The surface this antibody covers is a stretch of helix and loop, rich in glutamate, on an acyl carrier protein from Actinomycetes. The binder is an Fv, made of a VH and a VL chain. All structures and binding outcomes here are computed, and none has been measured.

Target sequence: MDGNTIERRTDRLETLRGMIAAVLEIEPEELTDEGQFGEEYDADSLSAIEILSRIDKEFGVEIPTAEVERMDNLVHVYDIVAEYAHWDAR

Starting design: VH: EVQLVESGGGLVQPGGSLRLSCAASGFTDSRNRYHWVRQAPGKGLEWVAYIYAYYKLIYYADSVKGRFTISADTSKNTAYLQMNSLRAEDTAVYYCARGELPPNSFARVFDYWGQGTLVTVSS VL: DIQMTQSPSSLSASVGDRVTITCRASQSIKDRLAWYQQKPGKAPKLLIYSATSLQSGVPSRFSGSRSGTDFTLTISSLQPEDFATYYCQQYKTRRQLTFGQGTKVEIK

Structure prediction before any mutation:
Amino acid sequence: MDGNTIERRTDRLETLRGMIAAVLEIEPEELTDEGQFGEEYDADSLSAIEILSRIDKEFGVEIPTAEVERMDNLVHVYDIVAEYAHWDAR
Amino acid sequence: EVQLVESGGGLVQPGGSLRLSCAASGFTDSRNRYHWVRQAPGKGLEWVAYIYAYYKLIYYADSVKGRFTISADTSKNTAYLQMNSLRAEDTAVYYCARGELPPNSFARVFDYWGQGTLVTVSS
Amino acid sequence: DIQMTQSPSSLSASVGDRVTITCRASQSIKDRLAWYQQKPGKAPKLLIYSATSLQSGVPSRFSGSRSGTDFTLTISSLQPEDFATYYCQQYKTRRQLTFGQGTKVEIK
């Protein structure tokens, strides 16, 4: 992974951190990369729907609601968004 | 040395506008977060607004929603409070405040305060 | 909305006295409570965070405690420099930060 790819991943991950933290009403620093949304931050299905809506607005990516079950921490959300947005080669 | 310096206070008529500035120096955190807290003469403290510039997070107290706008210029380490449609009850000393960055979660408590700038709204 | 009820509104005490100030939250805020001291003409100064944790540089005569939604600031032996107004602040969520109304401590 080169320096430009690492910088883009970092920027994208932090954008998602801010977005998810806003939905969960916590500080971005409280949201760890692997912290479980439901267990640690009391996330529910309405939180997941709001996160999908914000991802679409921010990145122009429509993610099927079936993916919600995999959206249980920040890194997993990043991986799903990267898959649907085709970020892995950029 | 860590400092917060407010400026832009003054006398203004009801319905008027003022813009406050908060210049920050000595902080190691480039992500820039700021609170405004006000204190009417002889009264207690009232939280007004919050910005976390890096994440573009902004919140307002109900008493100022729609009239006040908080913003920040991260390249200048400066926050602003644009106050429109000012009312007599907005008369107060306005403080800029910040907390230290994690791990202590001080972002929501205020261990750094400026000296305050007085806003007087009077005919 | 979370309301903070601070009592008393003022008190008078002698140097050396034990002083107790109380804040009650209208609902659970866990330990997300801070105490501030403000002297006339000055900005507030943080004393206690997380209900019980003493901020660096604050004298050990200051302490905080919690019982459910009741929070207490204690000054174990009042000093002349402790003449000030004290505020509690809840910070459970960042979209609503609320201060108590303040307690003015006057030294006899």

Numbering runs sequentially along each chain and follows no antibody scheme. Binder residues are marked VH or VL, and unmarked residues belong to the target.

In the starting model, VH R33, VH R108, VL R94 and VL R95 form salt bridges across the target's E25, E27, E29 and E30. VH Y50 hydrogen-bonds to E27, while VH Y52, VH Y55 and VH L57 gather around P28. Each mutant is built on the running best and compared with it.

Q: What does VH R33N+Y59I+R108K do?

A: It is predicted to bind far more weakly, and is dropped. VH R33 paired with E27 and E29, VH R108 paired with E27 and E30, and VH Y59 only grazed A22. The mutant has no reliable pose. Asparagine cannot replace a salt bridge, and lysine offers fewer hydrogen-bond donors than arginine, so either change may contribute.

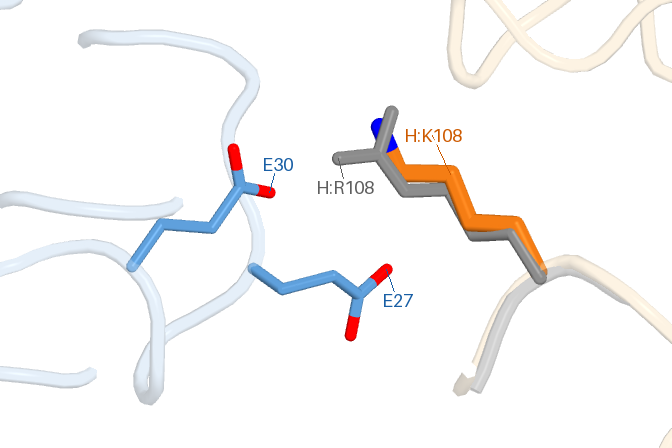
VH R108K laid onto the earlier pose near E27 and E30, with the old side chain gray, the new one orange and target residues blue. These views use one predicted model apiece and draw its polar contacts as dashes; only those that persist from model to model count as bonds in the text.

Q: How does VH Y52E+Y54R+L101I fare?

A: This set is predicted to weaken binding greatly, and is discarded. VH Y52 rested against P28 and E29 and hydrogen-bonded to E29, whereas VH Y54 and VH L101 hardly reached the target. The new contacts are uncertain, but a glutamate so close to E27 and E29 would probably be repelled.

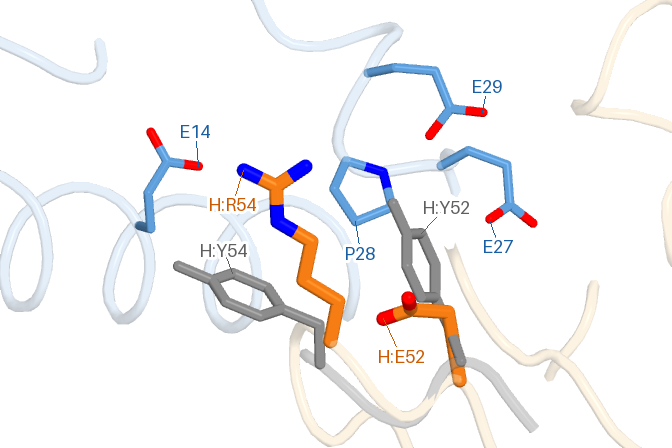
VH Y52E+Y54R with the target's E14, E27, P28 and E29.

Q: What about VH Y52R alone?

A: It too is predicted to bind much more weakly, with no dependable pose, so the tyrosine stays. A positive charge is not enough here, even beside glutamates. The position probably needs the tyrosine's flat ring against P28 and its hydroxyl for E29.

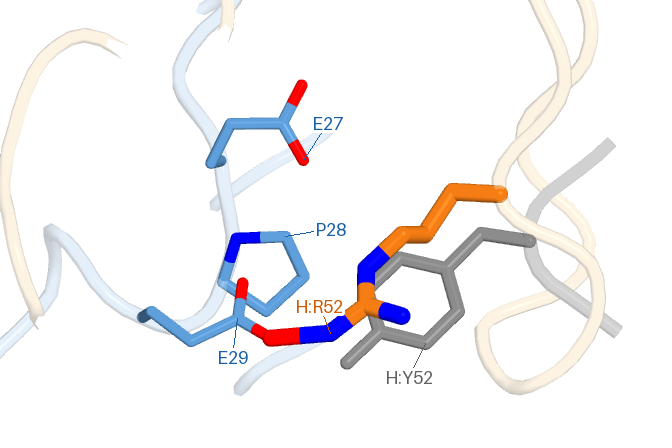
VH Y52R beside E27, P28 and E29.

Q: What happens with VH Y52D + VH L101F + VL R32G?

A: Binding is predicted to weaken sharply, and the starting design stands. VH L101 and VL R32 only brushed E29 and E30, respectively. The mutant cannot be placed with confidence, but the likeliest cause is trading the ring of VH Y52 for a short acid.

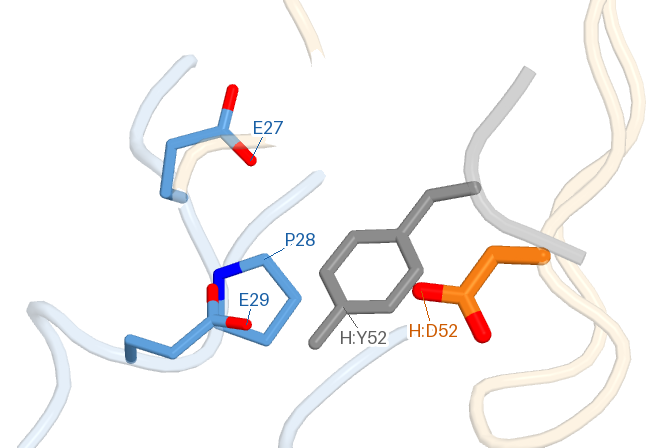
VH Y52D with E27, P28 and E29.

Q: Does VH F106R change anything?

A: Predicted binding is about the same, and the mutant is not kept. Neither side chain holds a lasting contact with the target, so the added charge appears to have no partner.

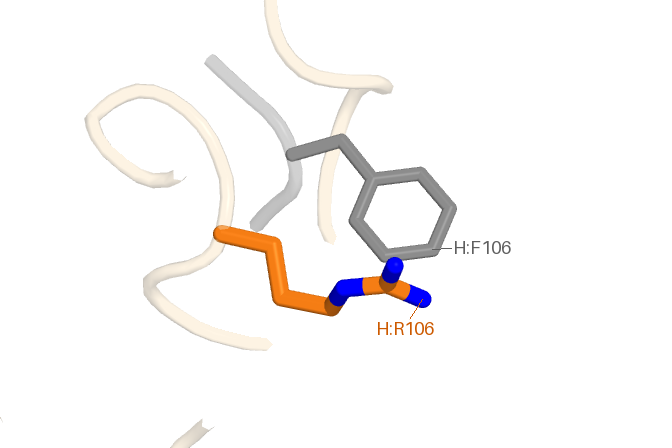
VH F106R, with no target residue near enough to draw.

Q: What comes of VH R33P+G99R+F106R?

A: This mutant is predicted to bind more tightly and becomes the running best. Proline at VH 33 gives up the salt bridges to E27 and E29, and VH R99 takes them over from CDR-H3. VH R106 still has no stable contact. Elsewhere, VH Y50 now packs against E27 and VL K92 pairs with D42, while VH R108 loses its bridge to E30.

VH 99 may be a better place from which to reach these glutamates, although no mutant separates that effect from the accompanying changes.

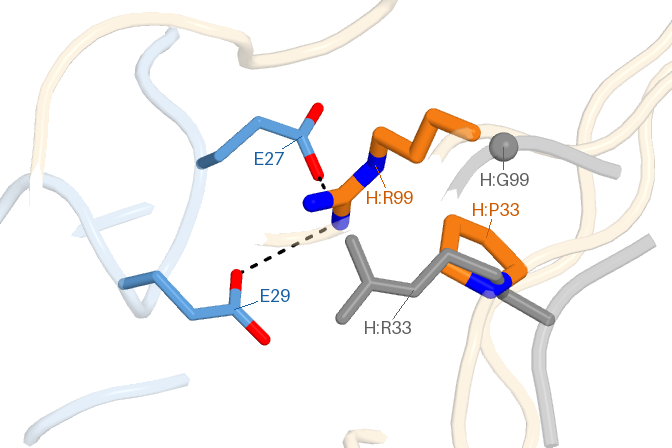
VH R33P+G99R with E27 and E29.

Q: What is the effect of VL R94N?

A: It is predicted to strengthen binding and is carried forward. The arginine hydrogen-bonded to the backbone of A21 and I26 and leaned on I26. Asparagine keeps the I26 backbone bond, settles against E25 and forms a backbone-to-backbone hydrogen bond with it. VL R95 gains a bond to the A22 backbone, though VL K92 lets go of D42.

This mutation acts alone, so the gain is its own. The shorter side chain probably lets CDR-L3 lie closer along the target's loop.

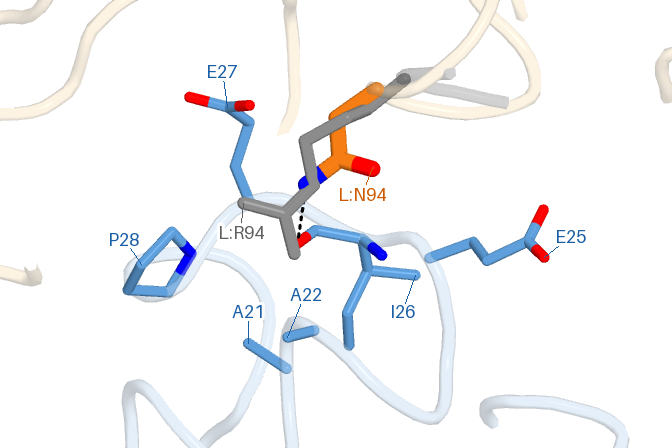
VL R94N among A21, A22, E25, I26, E27 and P28.

Q: How does VH S105G + VH F110L + VL K92L compare?

A: It leaves predicted binding essentially unchanged and is set aside. VH S105 and VL K92 lose faint contacts with E30 and E25, respectively, and VH 110 has no steady partner either way. VH A107 gains packing against E27 and E30, with no evident net benefit.

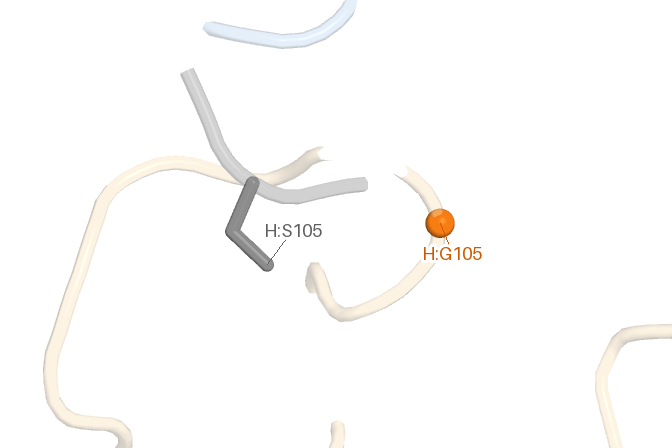
VH S105G, with the old binder laid onto the new pose and no target residue close enough to show.

Q: What does VH P33Y+Y50H+Y52R+R108Y do?

A: The mutant is predicted to bind far more weakly and is dropped. VH Y50 hydrogen-bonded to E27, VH R108 packed against it, and VH P33 grazed it. No trustworthy pose shows what replaces these contacts. VH Y52R was very costly alone in the starting design and may be enough to explain this loss.

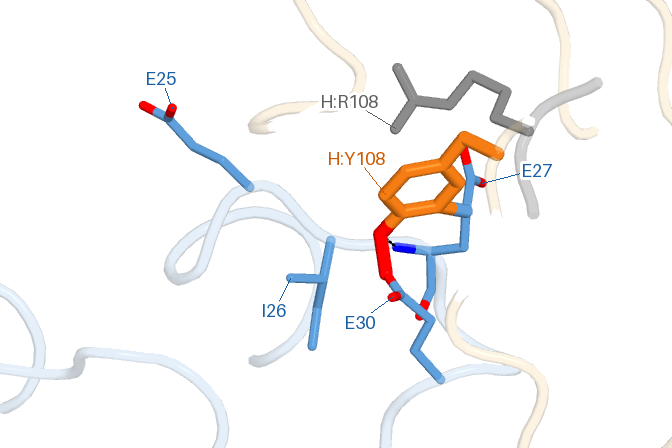
VH R108Y near E25, I26, E27 and E30.

Q: And VH Y34M + VH R99E + VL N94P + VL R95K?

A: Together they are predicted to weaken binding severely, and none is kept. The pose is unresolved, but the old contacts suggest reasons. VH R99E puts an acid where arginine paired with E27 and E29. Proline at VL 94 has neither a backbone NH nor a polar side chain for bonding along E25 and I26. VL R95 also held E25 and A22, while VH Y34 had no regular contact.

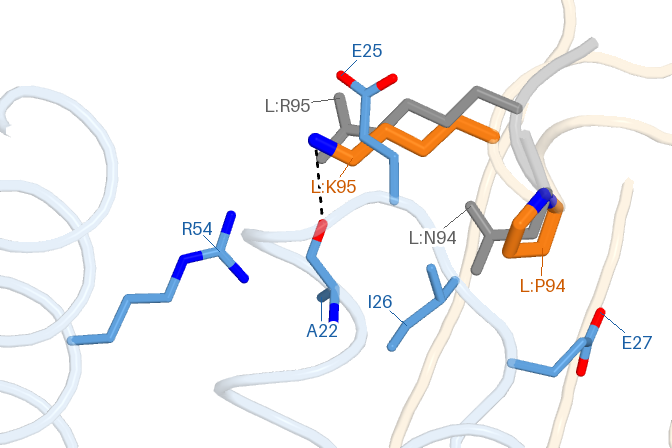
VL N94P+R95K with the target's A22, E25, I26, E27 and R54.

Q: Where does VH Y55E+R99G+N104K+R106K lead?

A: It is predicted to bind much more weakly, so the running best stands. Glycine cannot make the salt bridges of VH R99. Glutamate replaces VH Y55, which hydrogen-bonded to E14 and lay against E14, G18 and P28. VH R106 had by now come to touch E30 and pair with E40, while VH N104 only skimmed E29. With no reliable pose and several changes, the blame cannot be divided.

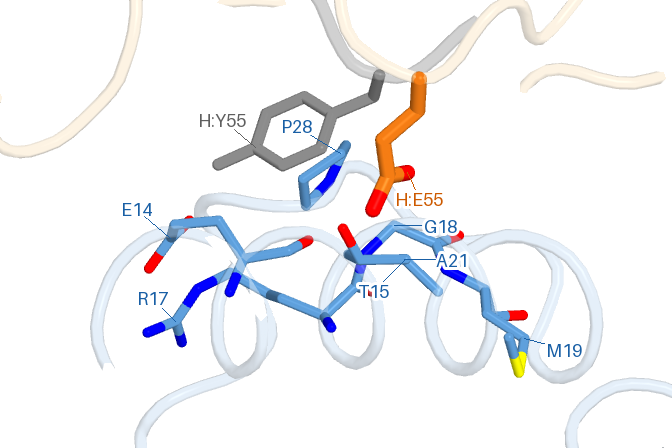
VH Y55E laid onto the earlier pose, near target residues including E14, R17, G18 and P28.

Q: What happens with VH P33K+L57I+R99G+R106F?

A: This combination is predicted to weaken binding and is not adopted. VH K33 takes over the bridges to E27 and E29 from VH R99, and VH I57 extends its packing from P28 to G18 and A22. However, VH F106 loses the arginine's contacts with E30 and E40, VL K30 parts from D42, and VL R95 releases A22.

New hydrogen bonds from VH Y59 to the A22 backbone and from VL N94 to E27 apparently do not compensate. Lysine at VH 33 may be only a partial substitute for arginine at VH 99.

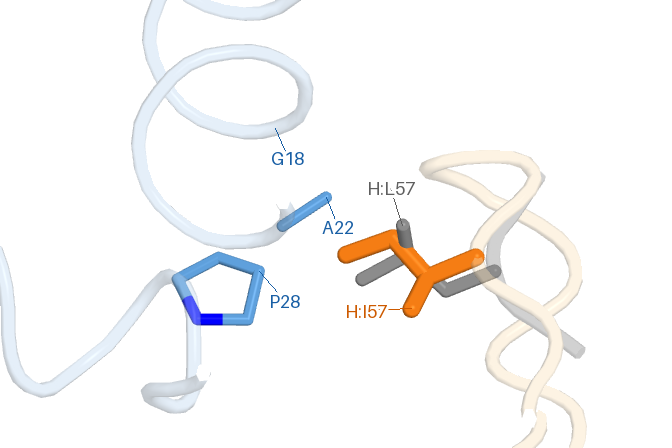
VH L57I with G18, A22 and P28.

Q: What does VL T52S do?

A: Predicted binding holds level, and the running best is unchanged. Neither threonine nor serine engages the target from this CDR-L2 position.

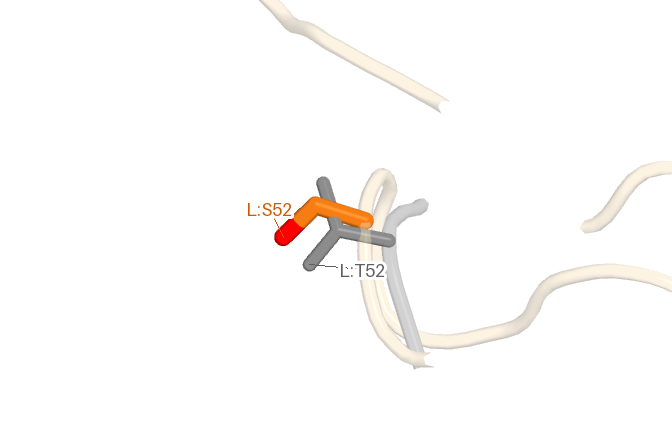
VL T52S, with no target residue within drawing range.

Q: How does VH Y52V+P103I+S105D turn out?

A: It is predicted to bind far more weakly and is discarded. Valine loses the tyrosine's hold on P28 and E29, and the pose shifts. VH I103 now meets R17, VH D105 finds no partner, and other contacts form with E14, E29 and D33. Meanwhile, VH Y50 loses its hydrogen bond to E27 and VH R99 its bridge to E29. This fits the idea that VH Y52 helps position the whole interface.

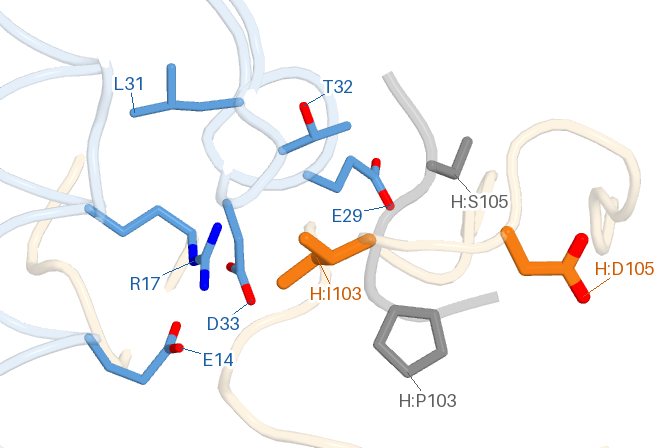
VH P103I+S105D, with the old binder laid onto the new pose, near target residues including R17, E29 and D33.

Q: What about VH L57I + VH N104H + VL R32K?

A: The mutant is predicted to bind about as tightly as the running best, which stays. Isoleucine covers P28 as leucine did, and the other mutations remove only glancing contacts with E29 and E30. VL R95 loses its A22 bond but also its closeness to the target's like-charged R54, changes that may offset each other.

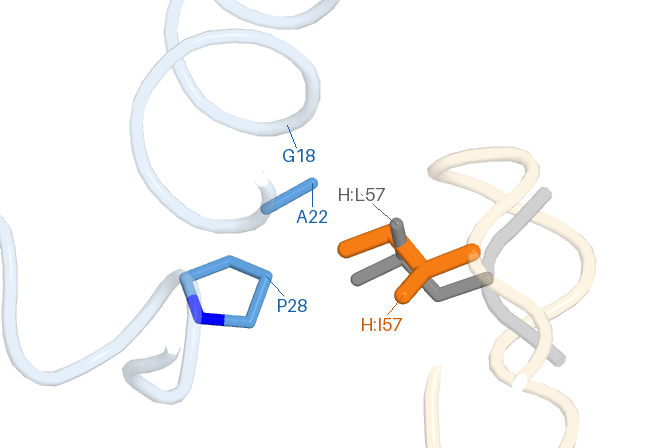
VH L57I beside G18, A22 and P28.

Q: What comes of VH P102L + VH S105G + VL T52S + VL Q96R?

A: It is predicted to bind far more tightly and becomes the running best. None of the new side chains makes steady contact with the target. Elsewhere, VL N94 gains a hydrogen bond and packing with E27, VL R95 is no longer close to R54, and VH R108 stops packing against E27.

These contacts do not readily explain so large a gain. Removing a proline and adding a glycine may reshape CDR-H3, and VL R96 may attract the acidic surface from a distance, but no single mutation can be credited.

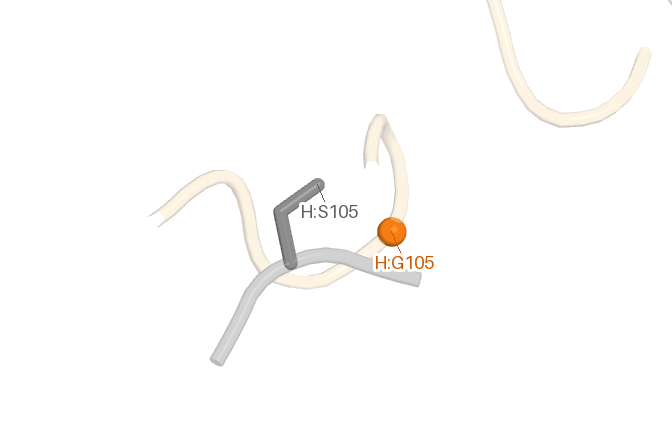
VH S105G, with the old binder laid onto the new pose and no target residue near enough to draw.

That mutant is the best design overall and is predicted to bind far more tightly than the start. It carries VH R33P+G99R+P102L+S105G+F106R and VL T52S+R94N+Q96R.

Final design: VH: EVQLVESGGGLVQPGGSLRLSCAASGFTDSRNPYHWVRQAPGKGLEWVAYIYAYYKLIYYADSVKGRFTISADTSKNTAYLQMNSLRAEDTAVYYCARRELLPNGRARVFDYWGQGTLVTVSS VL: DIQMTQSPSSLSASVGDRVTITCRASQSIKDRLAWYQQKPGKAPKLLIYSASSLQSGVPSRFSGSRSGTDFTLTISSLQPEDFATYYCQQYKTNRRLTFGQGTKVEIK

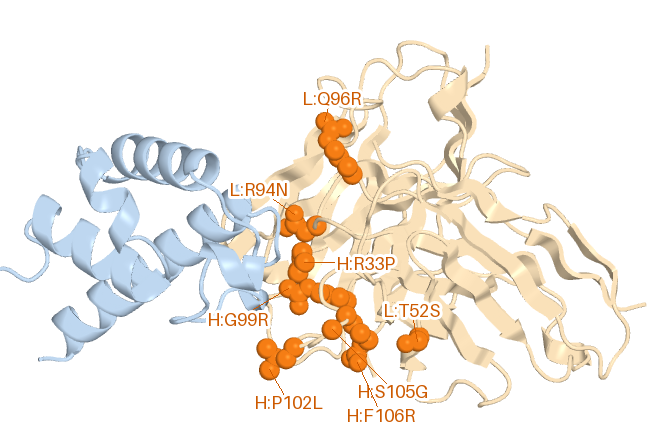
The final complex, with the target pale blue, the binder pale orange and side chains that differ from the start as orange spheres.

For this target, the predictions favor a well-placed positive charge at E27 and E29, best supplied here by arginine at VH 99. Around it they favor tyrosines: VH Y50 at E27, VH Y55 at E14 and, with the clearest evidence, VH Y52 against P28 and E29. Leucine or isoleucine appears to suit VH 57, beside P28.

At VL 94 they prefer a small, polar asparagine that bonds along the backbone of E25 and I26. Salt bridges from VH R108 to E30 and from VL K30 to D42 extend the modelled interface, and loop residues without direct contacts are worth varying too.

The predictions argue against replacing VH Y52 or leaving E27 and E29 without a positive partner. Every mutant with an acid at VH 52, 55 or 99 is also predicted to bind far more weakly. Yet positive charge is not favored everywhere, since arginine loses to tyrosine at VH 52 and to asparagine at VL 94.